Side-chain changes in a minibinder against a Streptomyces DUF3168 protein

An arginine projecting from a strand marked the binding site on the target, a DUF3168 domain-containing protein from Streptomyces. It lay between a loop bearing histidine, leucine, proline and methionine and another bearing glutamine, arginine and leucine. The 65-residue starting binder set two helices against this surface.

Target sequence: MPYPSTELVATAWLQQVPDMQADVGTELPKDPTTWPDGFVQVMTVGGTPGIHLPMRRPVVQVDCWAATPGSPEPPWGLASHLGALILAATYTAGQRLTELPDLFGTVRVQSAYAVSEPRRIPSDEARFARVQFDLQLHWSAA

Starting binder sequence: SIIKILKIIIFHLNIKLDFLIEKYYGSEDEGEKEKIAKKMKITMKFANKLELKLIKLKKEEKERQ

Co-folded model of the target and the binder:
Amino acid sequence: MPYPSTELVATAWLQQVPDMQADVGTELPKDPTTWPDGFVQVMTVGGTPGIHLPMRRPVVQVDCWAATPGSPEPPWGLASHLGALILAATYTAGQRLTELPDLFGTVRVQSAYAVSEPRRIPSDEARFARVQFDLQLHWSAA
Amino acid sequence: SIIKILKIIIFHLNIKLDFLIEKYYGSEDEGEKEKIAKKMKITMKFANKLELKLIKLKKEEKERQ
């Protein structure tokens, strides 16, 4: 069985967030018409391994991107909404098993929580809204 | 119903698991951490089996409508 990367696990978990209409991935597509409902970008930025802990506990940076094609105004409301959906999911009791694509199978994401408040990040592209926070995961093979 | 019973058991297992995670990080004793980690492994194995069963039963219930 292939061993899933942290980004694969985080992407799958984020895609399962209730009402998540945005695509989730590691690289923001350059053409905003391909992400009309926003885009959630994930990058592993840290975490400490537990010597005895049976779970992985990475920290991932989450960027909630939004753009309105044809408008110079960045849609901060949509970007903030994506962040709020993810934060709400971190408090929800529910299914902890997360299905991964391809042959990676299923993992258990026991918990997720934000380790920084969502904040607006200025972008070189003035038309794009970007809201960023860090997310701590606790996950293991299922 | 079986679905209701499974939801209750899984709810309590998840509370136990979240508590064990907090105890693990709050401990400065490596022996205690090792005992907590072993308990987590056993509890997660059981929770995984029950959650997979619940997912299957919910899919079967939905398909019968």

All structures and outcomes here reflect a computed prediction of the interface, and none was measured in a laboratory. Each round altered the best binder so far, called the reference, and was judged against it. Only beneficial changes were carried forward.

Round 1. A37N replaced an alanine in the binder's second helix that rested against target H52. The change was predicted to be neutral. The asparagine met target P54 instead, while binder M40 lost target L53 and binder K41 lost target P54, suggesting a rearrangement with no net gain.

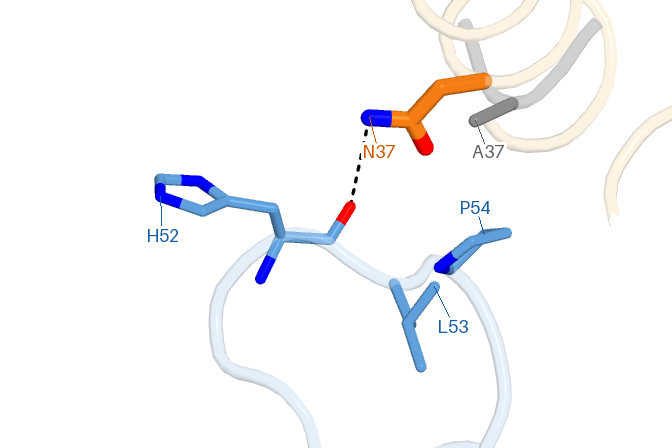
A37N beside target H52, L53 and P54, with the old side chain in gray, the new one in orange and target residues in blue. Here and below, any dashes link polar atoms that lie close in one sampled model; some don't hold up in repeat predictions, and the text doesn't count them.

Round 2. L52R altered a second-helix leucine that packed against target L97. It was predicted to be beneficial and entered the reference. The arginine only grazed target L97 and A142, but neighboring binder E51 gained contact with target Q95. A long, charged side chain may have suited this interface edge better than a partly exposed leucine.

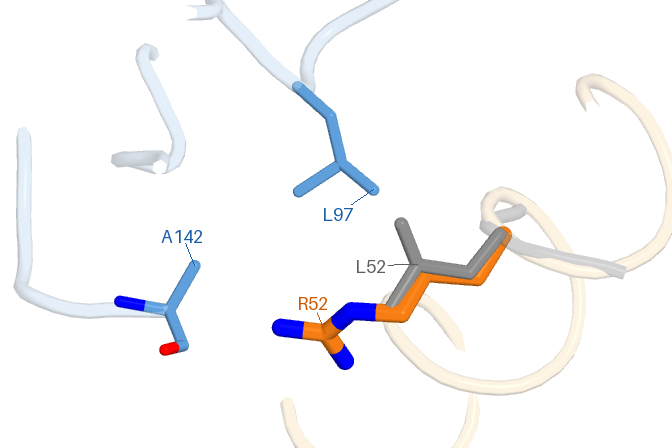
L52R with target L97 and A142.

Round 3. K41E reversed the charge of a second-helix lysine lying against target P54. The predicted effect was neutral. The glutamate made no lasting target contact, so the lysine's packing had probably contributed little.

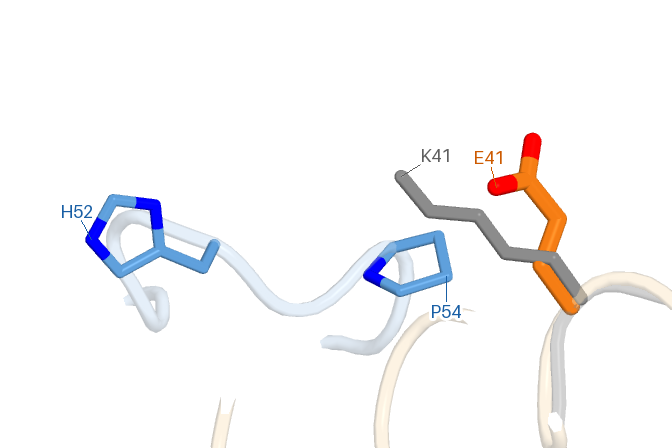
K41E with target H52 and P54.

Round 4. Binder E34, in the second helix, only brushed target H52, and E34L was predicted to be neutral. The leucine found no stable partner on the target, consistent with a peripheral position.

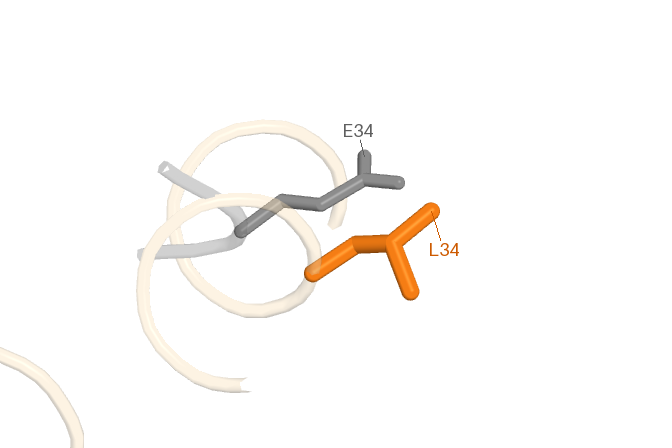
E34L, with no target residue near enough to be drawn.

Round 5. A37L enlarged the binder alanine next to target H52 and was predicted to be deleterious. The leucine and binder M40 both reached target P54, but binder I21, E30 and M40 lost their respective contacts with target H138, H52 and L53. A branched hydrophobic group may have disturbed how the helices sat against the loop.

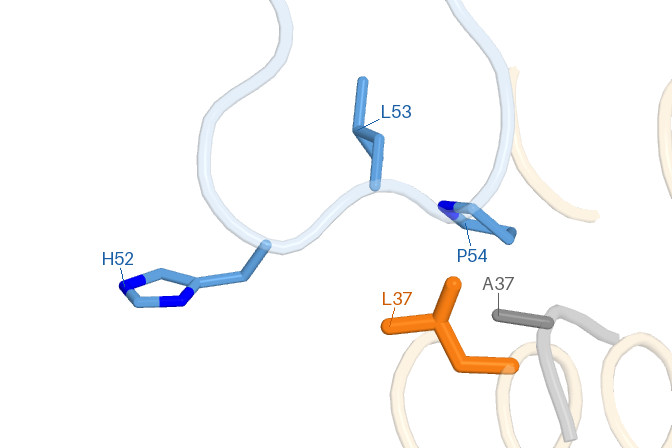
A37L with target H52, L53 and P54.

Round 6. I21K/A37N/R52D involved both helices. Binder I21 had packed against target M55, Q110 and H138, binder A37 against target H52, and binder R52 had skimmed target L97 and A142. The combination was predicted to be strongly deleterious. The variant could not be placed reliably on the target, so its contacts were unknown. Burying a lysine charge was a plausible cause, since A37N alone had been neutral earlier, but I21K was not separated from R52D.

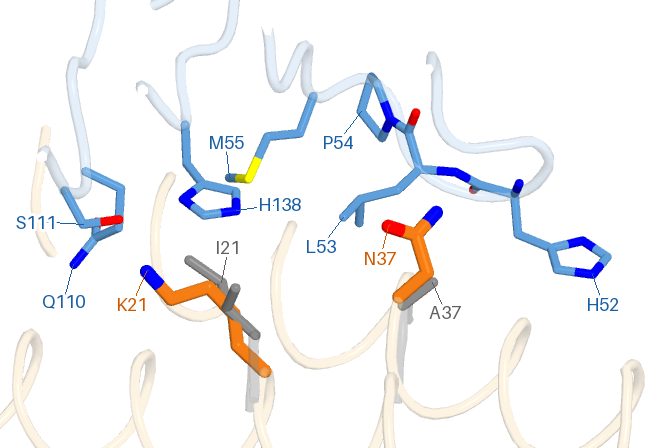
I21K and A37N, with the variant overlaid on the earlier design's pose, near target H52, L53, P54, M55, Q110 and H138.

Round 7. A37R put a long, basic side chain in place of the alanine touching target H52. This change was predicted to be neutral. The arginine hydrogen-bonded to the backbone of target H52 and lay against target P54. Binder E30 lost its bond to target H52, and binder M40 shifted from target L53 to P54. The new backbone bond may have offset losses resembling those seen with leucine.

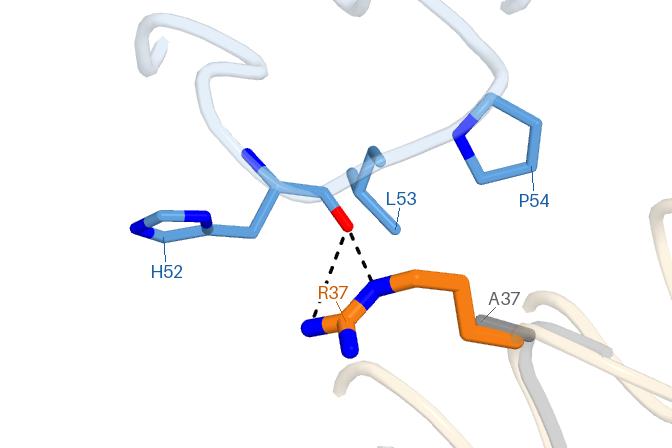
A37R with target H52, L53 and P54.

Round 8. L17I/Y25W/E30D changed first-helix L17 and Y25, which touched target Q110 and R57 respectively, and second-helix E30, which hydrogen-bonded to target H52. Predicted to be beneficial, the set joined L52R in the reference. Binder I17 and D30 kept the earlier contacts, while the tryptophan spread across target T48, G50, L53 and R57. Binder Y24 gained target G50 and a bond to the backbone of target I51, although binder D18 lost its salt bridge to target R96. Wider coverage of the loop by the large indole ring was a likely explanation, but the gain could be assigned only to the set.

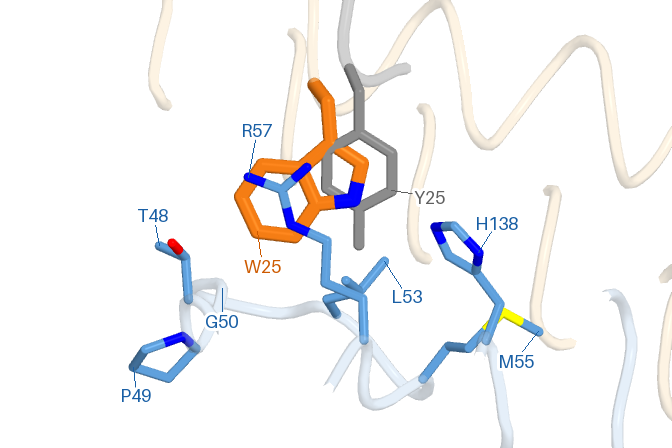
Y25W with target T48, P49, G50, L53, M55, R57 and H138.

Round 9. I21A/E51Q/I55M shortened the isoleucine lying on target M55, Q110 and H138 and altered two second-helix residues touching target Q95 and L97. Binder E51 had also packed against target R96, bonded to the backbone of target R96 and L97, and formed a salt bridge with target R108. A strongly deleterious effect was predicted. The alanine made no lasting contact, the glutamine lost the salt bridge and backbone bonds, and the methionine retained only target Q95. Lost hydrophobic packing and lost charge pairing could both have contributed.

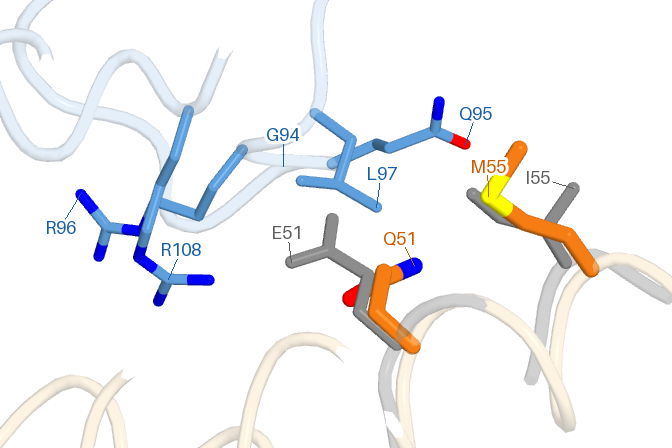
E51Q and I55M with target G94, Q95, R96, L97 and R108.

Round 10. N48I replaced a second-helix asparagine that hydrogen-bonded to target R108 and touched target A142. This single change was predicted to be strongly deleterious. Isoleucine touched both residues but could not form the bond. Binder M44 also lost target P54 and R108, and binder E51 lost its bond to the backbone of target R96. The charged tip of target R108 appeared to need a polar partner here.

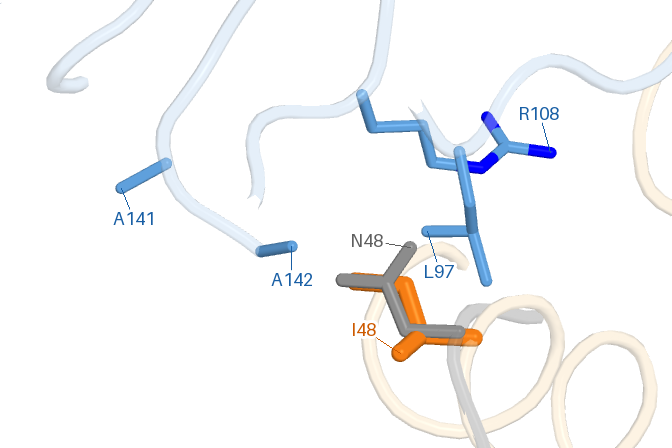
N48I with target L97, R108, A141 and A142.

Round 11. W25H shrank the binder ring covering target T48, G50, L53 and R57, with a neutral predicted result. Histidine kept target R57 and hydrogen-bonded to target H138, while binder Y24 and M40 gained packing against target I51 and P54, respectively. These additions may have compensated for the smaller ring.

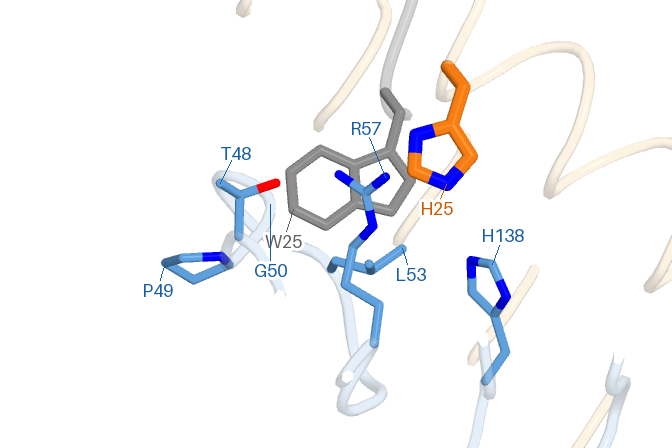
W25H with target T48, P49, G50, L53, R57 and H138.

Round 12. Y24M removed a first-helix tyrosine that lay on target G50 and L53 and bonded to the backbone of target I51. It was predicted to be neutral. Methionine retained only target L53, and nearby packing shifted, implying that the ring and its hydrogen bond were dispensable in this setting.

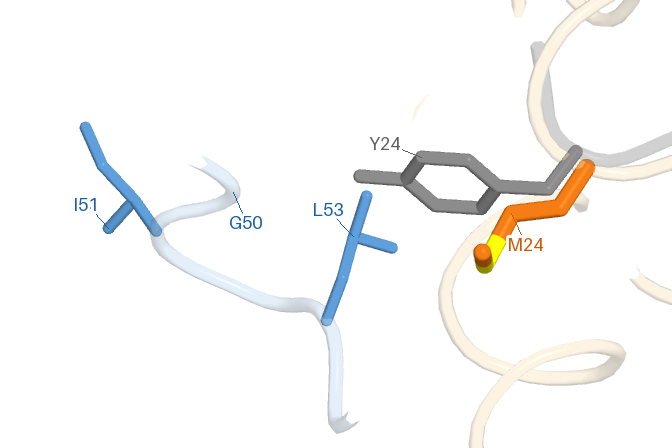
Y24M with target G50, I51 and L53.

Round 13. A37D introduced an acid at the binder alanine adjoining target H52. The prediction was deleterious. Aspartate touched target H52 and L53, but binder Y24, W25 and M44 lost target G50, L53 and P54, respectively. Because the similarly sized asparagine had been tolerated in an earlier reference, the cost may have come from holding a negative charge against the loop.

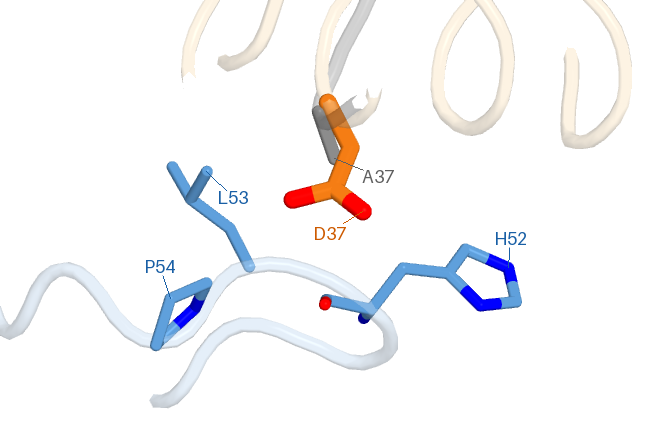
A37D with target H52, L53 and P54.

Round 14. M44L changed a second-helix methionine that reached target P54, M55, R108 and S140. It was predicted to be beneficial, and the variant became the reference. Leucine touched only target P54 and M55. Binder W25 gained target P49 and binder M40 gained target P54, while binder I21, A37 and E51 lost packing against target Q110, H52 and R96, respectively. The less flexible leucine may have fitted the hydrophobic patch better, though the contacts alone did not explain the gain.

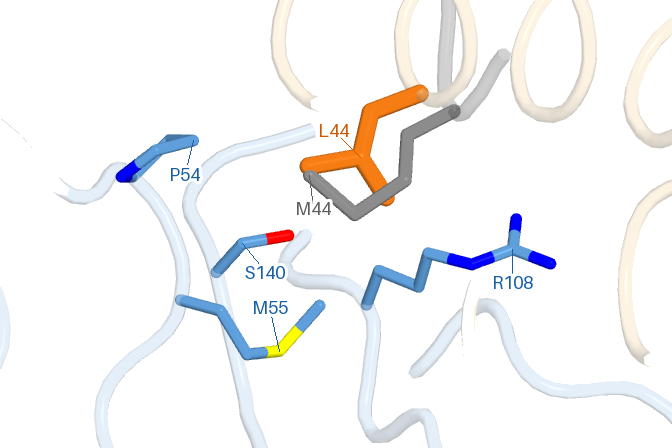
M44L with target P54, M55, R108 and S140.

Round 15. K4E reversed a charge early in the first helix, where the lysine had no persistent target contact. The change was predicted to be neutral. Glutamate made none either, as expected for a position away from the interface.

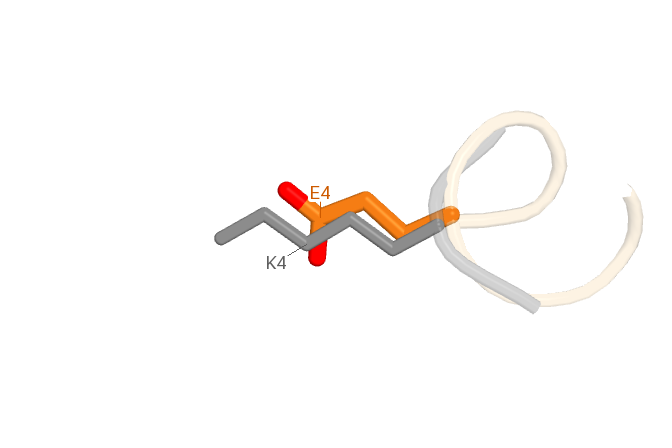
K4E, with no target residue close enough to appear.

Round 16. A37W placed a large aromatic group at the binder alanine, which by then rested on target L53. It was predicted to be deleterious. The new ring lay on target L53 and P54, but binder Y24 lost target G50 and its bond to the backbone of target I51, and binder W25 lost target P49. Rigid bulk here may have pushed the loop away from the first helix.

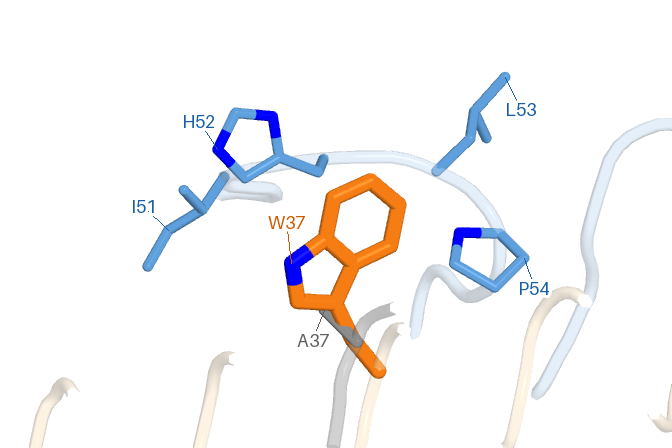
A37W with target I51, H52, L53 and P54.

Round 17. N48D made an acid of the binder asparagine that bonded to target R108 and touched target A142. A deleterious effect was predicted, even though the aspartate formed a salt bridge with target R108 and kept target A142. The contacts did not account for this result. The cost of shedding water from a carboxylate, or repulsion from nearby binder E51, may have outweighed the new pairing.

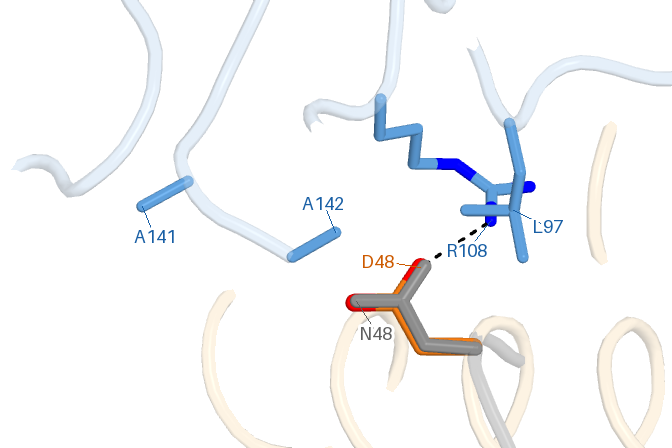
N48D with target L97, R108, A141 and A142.

Round 18. E34S/E51K/R52Y altered the second helix. Binder E34 had no stable contact, and binder R52 lightly touched target L97 and A142. Binder E51 packed against target Q95 and L97, bonded to the backbone of target R96 and paired with target R108. Together the changes were predicted to be strongly deleterious. The serine remained unengaged, and the tyrosine lay on target L97. The lysine touched target L97 and bonded to the backbone of target Q95, but the salt bridge was gone. Charge reversal beside target R108 was the likeliest cause, although it was not tested alone.

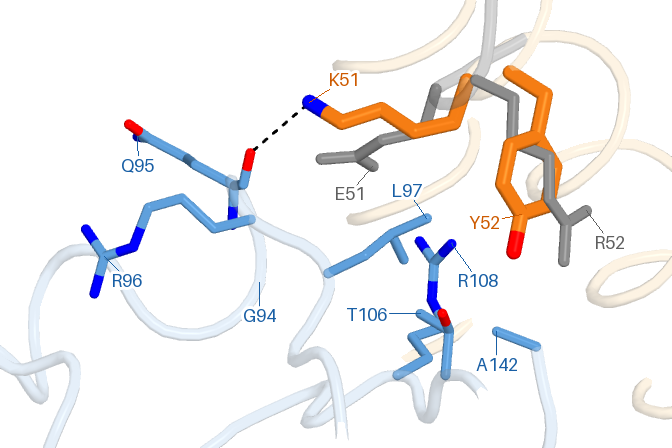
E51K and R52Y with target Q95, R96, L97, R108 and A142.

The best design was the reference from round 14, carrying L17I/Y25W/E30D/M44L/L52R. It was predicted to be far better than the starting binder, and its interface was modelled with confidence.

Final binder sequence: SIIKILKIIIFHLNIKIDFLIEKYWGSEDDGEKEKIAKKMKITLKFANKLERKLIKLKKEEKERQ

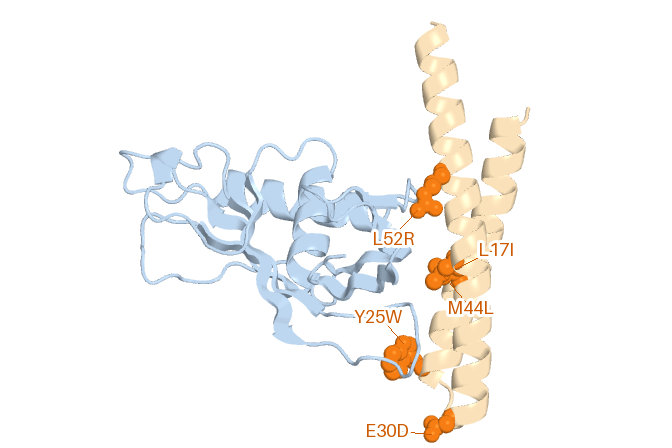
The whole final complex, with the target in pale blue, the binder in pale orange and side chains that differ from the start as orange spheres.

Around target R108, the predictions favored a neutral amide at binder position 48 and a glutamate at 51. Both a hydrophobic residue and an acid were deleterious at 48, and both combinations that replaced binder E51 were strongly so. Binder N14 and D18 extended this polar network to target Q110 but were never varied. Nearby, binder I55 covered target Q95 and L97, and arginine was preferred to leucine at binder position 52.

Along the target loop from T48 to R57, the predictions favored hydrophobic packing by binder I21, M40 and L44, although position 21 was changed only in combinations and 40 not at all. Tryptophan or histidine served at binder position 25, and tyrosine or methionine at 24. Binder positions 4, 34 and 41 tolerated the single changes tried. The choices to avoid were leucine, tryptophan or aspartate at binder position 37, where alanine sufficed, isoleucine or aspartate at 48, and probably a charged or very small residue at 21 or loss of the acid at 51.